# Substitutions in a minibinder directed at a DUF305 domain-containing protein

The target was a DUF305 domain-containing protein from Azospirillaceae, possibly a single domain of it: MVTAVHQGTQAHQGMMQRGLMSNSPGSQAMMGAMQKMQQSMIAQPMTGDIDHDFASMMRKHHRGAVDMARAELQNGRDPEFQKMARKIITDQEKEIRQLDRWLARHPGKPPQS

The starting minibinder had 73 residues: MKELEKRFRKVEPKVKSATTVEEYKAAAEEFLELSQEFIQSGDGDSEDAKEIFFLQNRIFDLIMFKKLILYHS

Predicted starting complex, target first:
Amino acid sequence: MVTAVHQGTQAHQGMMQRGLMSNSPGSQAMMGAMQKMQQSMIAQPMTGDIDHDFASMMRKHHRGAVDMARAELQNGRDPEFQKMARKIITDQEKEIRQLDRWLARHPGKPPQS
Amino acid sequence: MKELEKRFRKVEPKVKSATTVEEYKAAAEEFLELSQEFIQSGDGDSEDAKEIFFLQNRIFDLIMFKKLILYHS
């Protein structure tokens, strides 16, 4: 036990250093999904039609939220968060289909420059 | 990472003070460049990286509010 305490101190320093250098697939997937969503929402052209712009922006937001929830399912370990992630995917994919149908029937005005 | 954090903190007031689409676009482009630098740094878990993550999310929200105001005012 005493020897394990000394080795635990060294292991703790190593875990902190590995944590600082960690580029776990889960962390990278989550950060990548968020950055992709942010980039797409910032780049989305606005038409000045509030309904069309709402639908376009919400669709991109929901896609990003689904991608982040999938990263949690693939890499996370907390059962409460995994249950939450499944619900996010189910609900927001349904809303994406609704938004896509609305956008297909309402092509909108040309984007503002 | 401290230098990158400082650059994020400088972008936030540029977004807040933007009153034209041109000012907004310049601040948003700077935000996107900083966000790409952050991802490419490969540091996702340090205390500095956690602070940058919070700044990134807060500034993104402000960017989206500003975008809606400027394009629908």

The site was largely helical, with nonpolar target residues (Met31, Met34, Met41, Ile42) set among glutamines and followed by a loop carrying Met46. The binder met it with its second and third helices. All structures and changes in binding described here were computed rather than measured. Each design was compared with its parent, the best design up to that point. Substitutions always refer to the binder.

## 1. Tyr24Lys

Tyr24, in the second helix, only grazed target Ile42. With Tyr24Lys, the design was predicted to bind far less well than the parent. No reliable pose emerged. So marginal a contact hardly explained the loss, although the ring may have supported the binder's own fold.

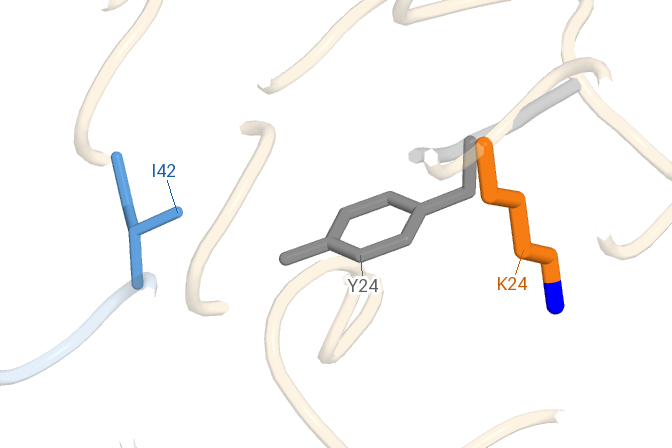
Tyr24Lys laid onto the parent's pose, with the old side chain in gray, the new one in orange and target Ile42 in blue. In every panel, a dashed line is a polar contact in that particular model; only those that persist from model to model count as bonds in the text.

## 2. Phe60Tyr

Phe60, in the third helix, lay against target Gln38, Met41 and Ile42. The affinity of the Phe60Tyr variant was estimated to be lower than the parent's. Its placement was uncertain, but the added hydroxyl may have been costly to bury in a closely fitted, partly nonpolar site.

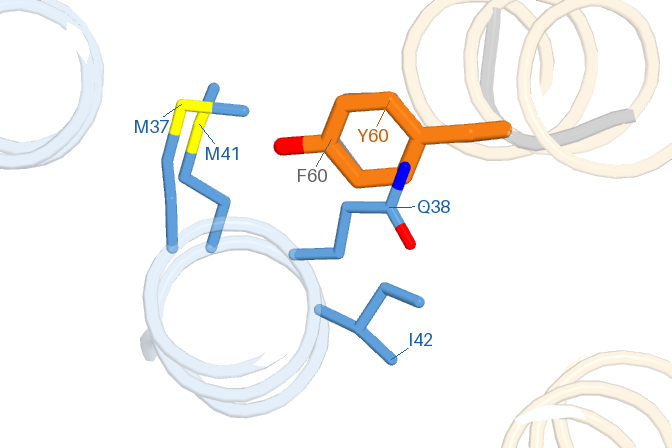
Phe60Tyr laid onto the parent's pose beside target Met37, Gln38, Met41 and Ile42.

## 3. Ser35Ala/Gly44Thr

Ser35, in the second helix, had no persistent target contact, while the loop residue Gly44 brushed target Ser22 and Met31. Following Ser35Ala/Gly44Thr, the complex was predicted to be more stable, and this design became the parent.

The Ala35 backbone hydrogen-bonded to target Gln35. Thr44 bonded to target Asn23 through both backbone and side chain, and rested on target Met31. Elsewhere, binder Asp45 met target Ser22 and binder Gln56 bonded to target Gln38. Alanine may have steadied the helix and threonine the loop, but their contributions were not separated.

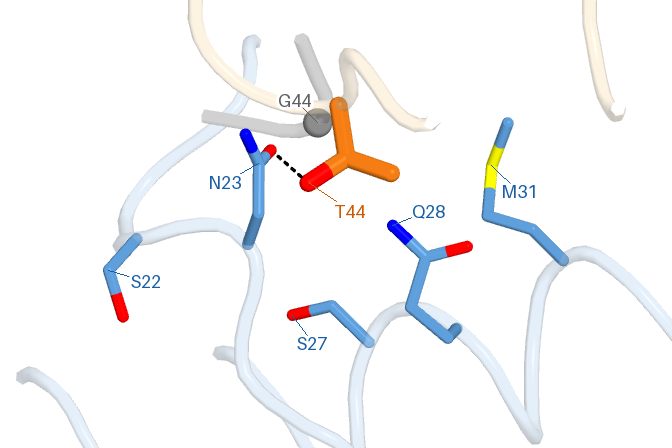
Gly44Thr with target Ser22, Asn23, Ser27, Gln28 and Met31.

## 4. Phe53Met/Gln56His

In the third helix, Phe53 sat against target Met16, Met31 and Met34, and Gln56 hydrogen-bonded to target Gln38. In the prediction, Phe53Met/Gln56His seemed strongly unfavorable to binding. The variant could not be placed with confidence. Methionines pack well around aromatic rings, so losing the ring was a plausible cause, as was disturbing the glutamine's bond.

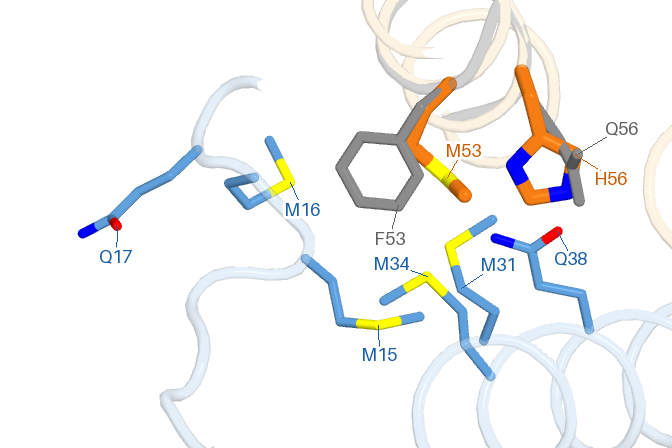
Phe53Met/Gln56His laid onto the parent's pose near target Met16, Met31, Met34 and Gln38.

## 5. Asp43Glu/Phe54Leu

The loop residue Asp43 lightly touched target Asn23, and Phe54, in the third helix, leaned on target Gln17. When Asp43Glu/Phe54Leu was modeled, the stability of the complex was essentially unaffected, and the parent was retained. Glu43 kept the faint contact, whereas Leu54 had no lasting partner, suggesting that the packing on target Gln17 contributed little.

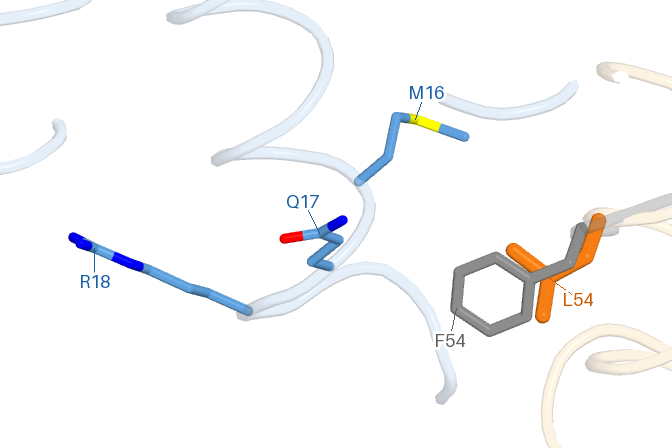
Phe54Leu with target Met16, Gln17 and Arg18.

## 6. Met64Ile

Met64, in the third helix, contacted target Met41 and Met57. The Met64Ile design was predicted to outperform the parent as a binder, and replaced it. Ile64 retained only target Met41, so contacts did not explain the gain. A less flexible side chain may have given up less freedom on binding.

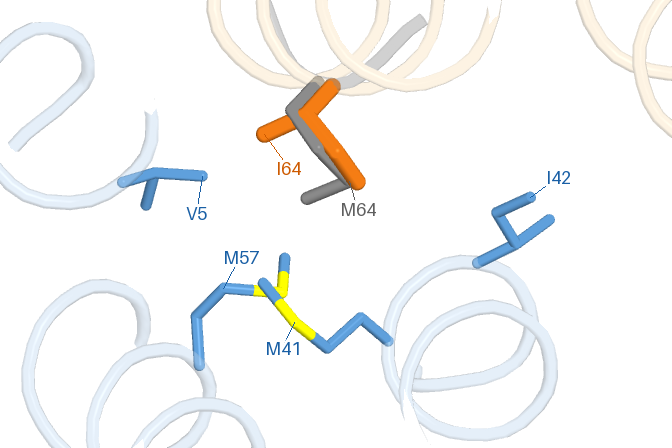
Met64Ile with target Val5, Met41, Ile42 and Met57.

## 7. Asp45Glu/Leu68Met

Asp45 skimmed target Ser22 and Asn23 from the loop, and Leu68, in the third helix, covered target Met1 and Val2. The affinity of the Asp45Glu/Leu68Met variant was estimated to be higher than the parent's, and both substitutions were carried forward.

Glu45 packed against target Met21 and Ser22 and hydrogen-bonded to the latter's backbone, while Met68 kept the leucine's partners. Glutamate's longer reach may have helped, though a contribution from the methionine could not be excluded.

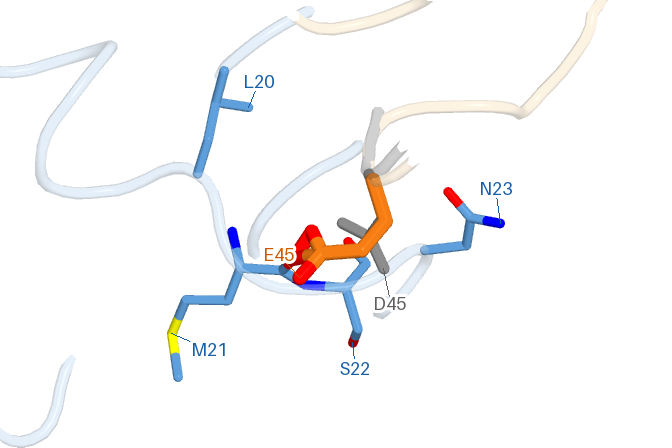
Asp45Glu with target Leu20, Met21, Ser22 and Asn23.

## 8. Lys25Asp/Phe65Leu

Lys25, in the second helix, just reached target Ser113, and Phe65, in the third, rested on target Val2. Following Lys25Asp/Phe65Leu, the complex was computed to be less stable. Neither new residue held a target contact, and binder Lys67 lost its bond to the backbone of target Met41. The charge reversal, the lost packing or both could have been responsible.

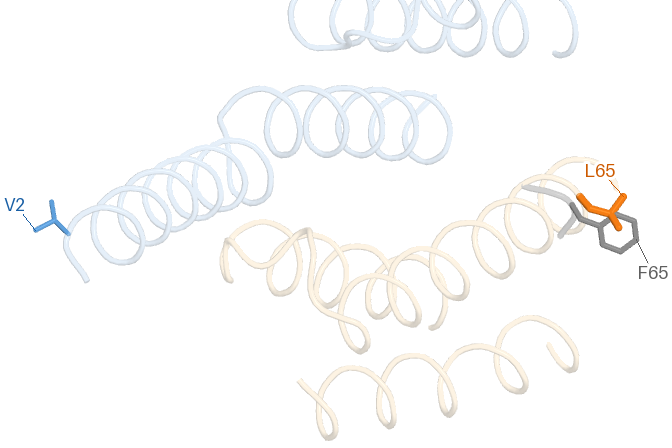
Phe65Leu with target Val2.

## 9. Phe60Ile

Phe60 still lay against target Gln38, Met41 and Ile42. Placed in the parent, Phe60Ile appeared highly unfavorable to predicted binding. No dependable pose was obtained. Isoleucine is nonpolar but short and branched, and probably could not fill the space occupied by a flat ring.

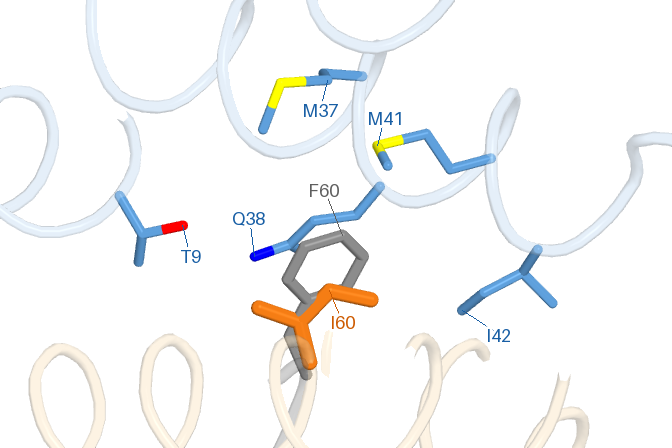
Phe60Ile with target Thr9, Met37, Gln38, Met41 and Ile42.

## 10. Ala28Val/Phe60Leu

Ala28, in the second helix, made glancing contact with target Ile42, which binder Phe60 covered along with target Gln38 and Met41. When Ala28Val/Phe60Leu was modeled, the complex was greatly destabilized. Its geometry remained uncertain, and this design alone could not distinguish crowding by valine from loss of the ring.

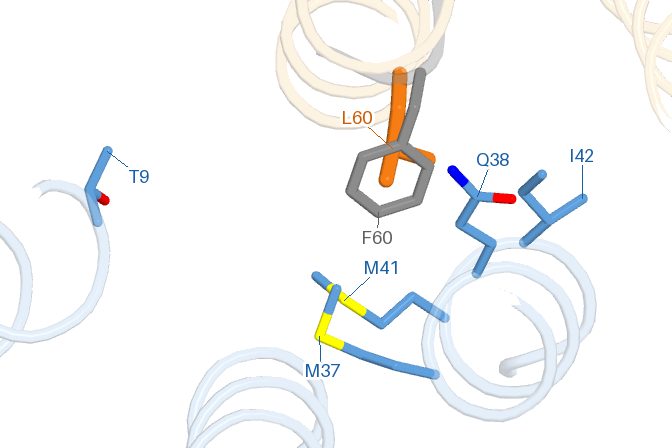
Phe60Leu with target Thr9, Met37, Gln38, Met41 and Ile42.

## 11. Ala35Val/Asn57Ala

The Ala35 backbone bonded to target Gln35, while Asn57, in the third helix, touched target Gln13 and hydrogen-bonded to target Gln38. Against Ala35Val/Asn57Ala, the parent was predicted to remain the better binder.

Val35 merely grazed target Met34, Gln35 and Gln38, and Ala57 kept only target Gln13. Target Met34 contacted binder Gln56 instead of Phe53, and binder Asp61 gained a bond to target Thr9. The hydrogen bonds lost at the substituted positions may have outweighed these gains.

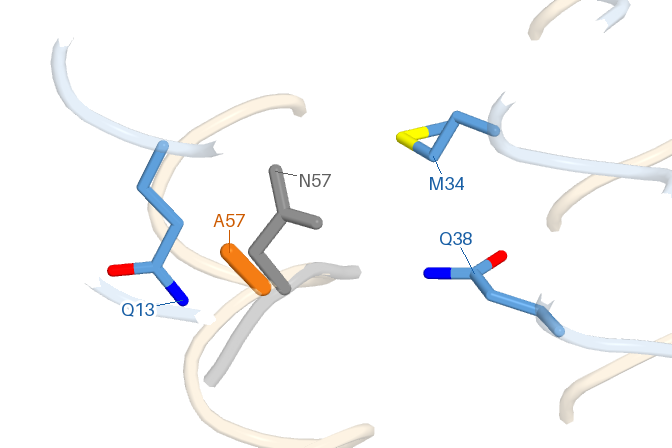
Asn57Ala with target Gln13, Met34 and Gln38.

## 12. Phe31Leu/Ile39Glu

In the second helix, Phe31 packed against target Ile42, and Ile39 against target Met31 and Gln35. The estimated affinity of the Phe31Leu/Ile39Glu variant was below the parent's.

Leu31 scarcely reached target Ile42, and Glu39 lost target Met31. Binder Thr44 exchanged its bonds to target Asn23 for packing on target Ser27 and Gln28, binder Glu45 stopped packing on target Ser22, and binder Met68 gained target Met46. Both substitutions reduced nonpolar coverage of the target, a likely cause of the decline.

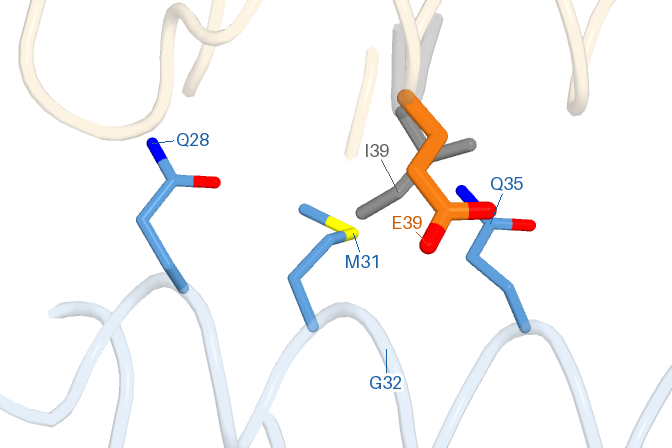
Ile39Glu with target Gln28, Met31, Gly32 and Gln35.

## 13. Phe60Leu

Phe60, the partner of target Gln38, Met41 and Ile42, was here changed to leucine on its own. Following Phe60Leu, the complex was predicted to be much less stable.

Leu60 kept target Gln38 and Ile42 but lost Met41. Binder Asn57 lost its bond to target Gln38 and binder Met68 left target Met1, although binder Phe31 and Thr44 gained target Gln38 and Ser27, respectively. Leucine thus sufficed for a large loss without Ala28Val, probably because it could not span the patch as the ring did.

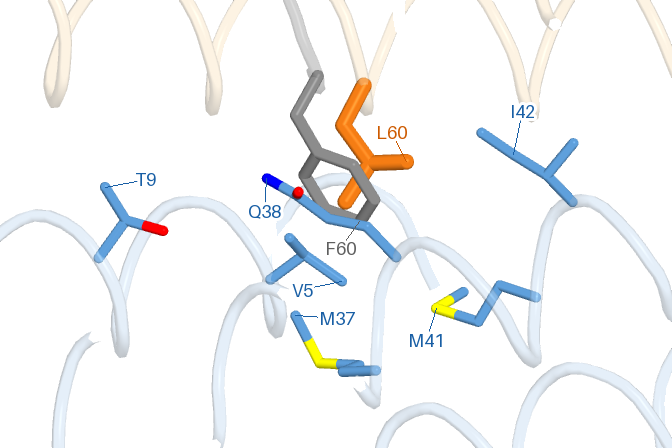
Phe60Leu with target Val5, Thr9, Met37, Gln38, Met41 and Ile42.

## 14. Ala18Val

Ala18 lay in a loop without persistent target contact. In the model, Ala18Val seemed favorable to binding, and this design became the parent. Val18 likewise made no regular contact, while binder Thr44 lost its bonds to target Asn23 and binder Glu45 its packing on target Ser22. The contacts did not explain the improvement, which may have arisen within the binder's fold.

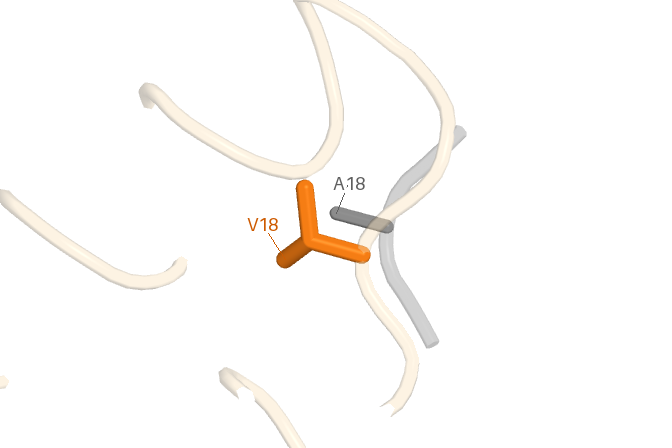
Ala18Val, with no target residue near enough to be drawn.

## 15. Lys25His/Glu45Ile

Lys25 brushed target Ser113, and Glu45 now hydrogen-bonded to target Ser24. When Lys25His/Glu45Ile was modeled, the complex was destabilized. His25 kept the faint contact, but Ile45 found no stable partner. Binder Lys50 gained target Met21, and binder Phe54 lost target Gln17. Isoleucine's inability to form a side-chain hydrogen bond offered one explanation, although the histidine may also have mattered.

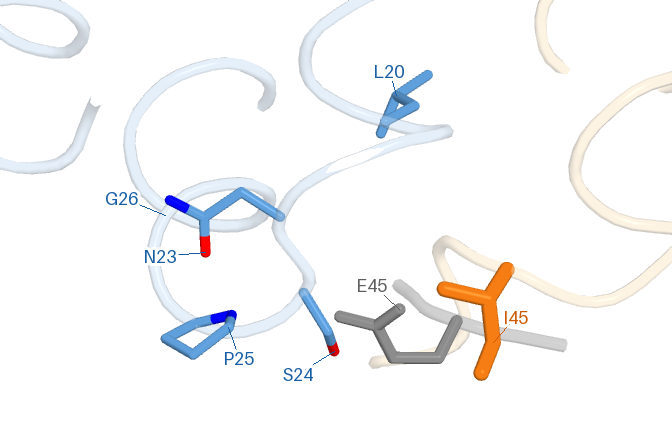
Glu45Ile with target Leu20, Asn23, Ser24, Pro25 and Gly26.

## 16. Asn57Gln/Phe65Ala

Asn57 hydrogen-bonded to target Gln38 and, through its backbone, to target Gln13, while Phe65 lay on target Val2. The Asn57Gln/Phe65Ala design was predicted roughly to match the parent as a binder, and was not carried forward.

Gln57 lost the backbone bond but still bonded to target Gln38, and packed against target Gln13 and Met34. Ala65 hardly reached target Val2. Either the ring at position 65 was dispensable, or the glutamine compensated for its removal.

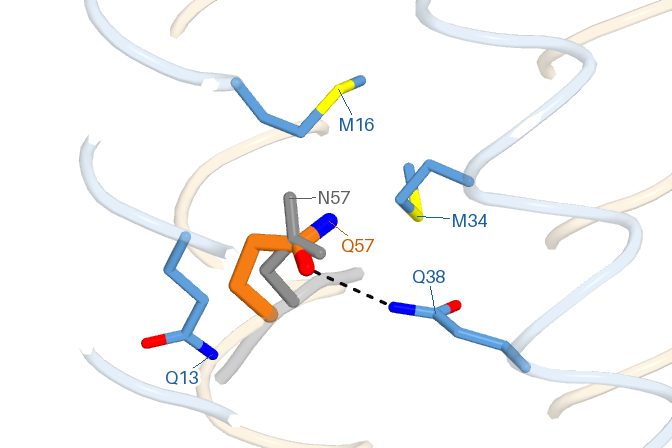
Asn57Gln with target Gln13, Met16, Met34 and Gln38.

## 17. Gln36Leu/Lys67Leu

Gln36, in the second helix, hydrogen-bonded to target Gln35. Lys67, in the third, bonded to the backbone of target Met41, Ile42 and Gln44 and lay along target Met46 and Met57. The affinity of the Gln36Leu/Lys67Leu variant was estimated to be far lower than the parent's. No trustworthy pose resulted. Lysine's ammonium group suits the exposed carbonyls at a helix end, and leucine could replace neither that interaction nor the glutamine's bond, so either loss may have contributed.

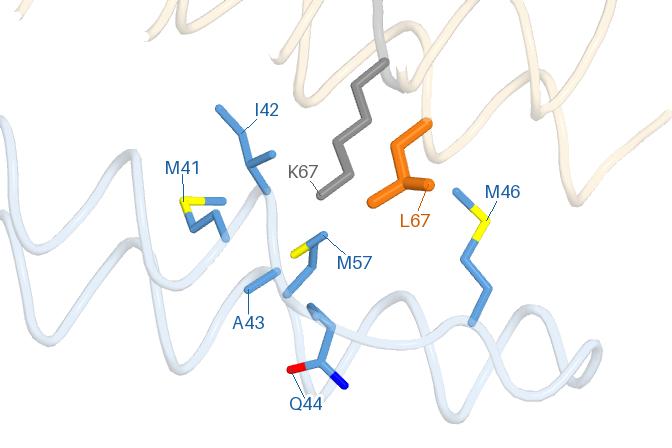
Lys67Leu with target Met41, Ile42, Gln44, Met46 and Met57.

## The best design and the preferences of the site

Design 14 was the best overall and was predicted to bind far better than the starting minibinder. It carried Ala18Val/Ser35Ala/Gly44Thr/Asp45Glu/Met64Ile/Leu68Met, and its interface was modeled with confidence.

Its sequence was: MKELEKRFRKVEPKVKSVTTVEEYKAAAEEFLELAQEFIQSGDTESEDAKEIFFLQNRIFDLIIFKKMILYHS

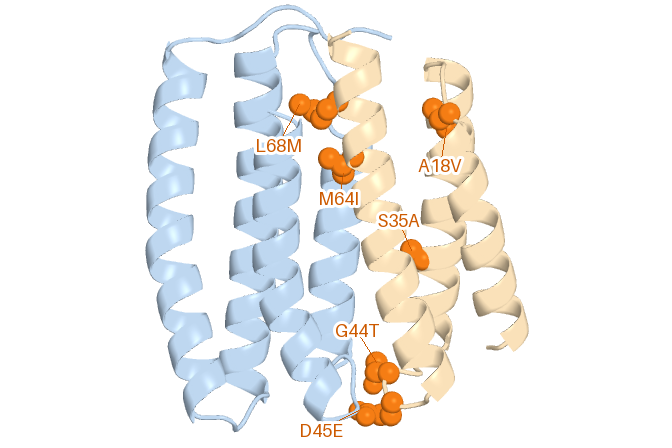
The final complex, with the target in pale blue, the binder in pale orange and side chains that differ from the start as orange spheres.

The predictions most clearly favored phenylalanine at binder position 60, against target Gln38, Met41 and Ile42. Isoleucine was preferred to methionine at 64, and valine to alanine at 18, away from the interface.

Evidence elsewhere came from paired substitutions and was less decisive. It favored nonpolar bulk, with Phe53 among the target's methionines, Phe31 on target Ile42 and Ile39 on target Met31. Around these it favored hydrogen-bonding side chains: Lys67 toward the target backbone, Gln36 toward target Gln35, amides at 56 and 57 toward target Gln38, and Thr44 and Glu45 beside the target loop containing Ser24. Ala35 and Met68 accompanied predicted gains, while positions 43, 54 and 65 each changed in a design with little net effect.

The predictions argued against tyrosine at position 60, and more strongly against leucine or isoleucine there. They also disfavored replacing Tyr24 with lysine, as well as designs that replaced Lys25, thinned the central nonpolar contacts or exchanged hydrogen-bonding side chains at the interface for nonpolar ones.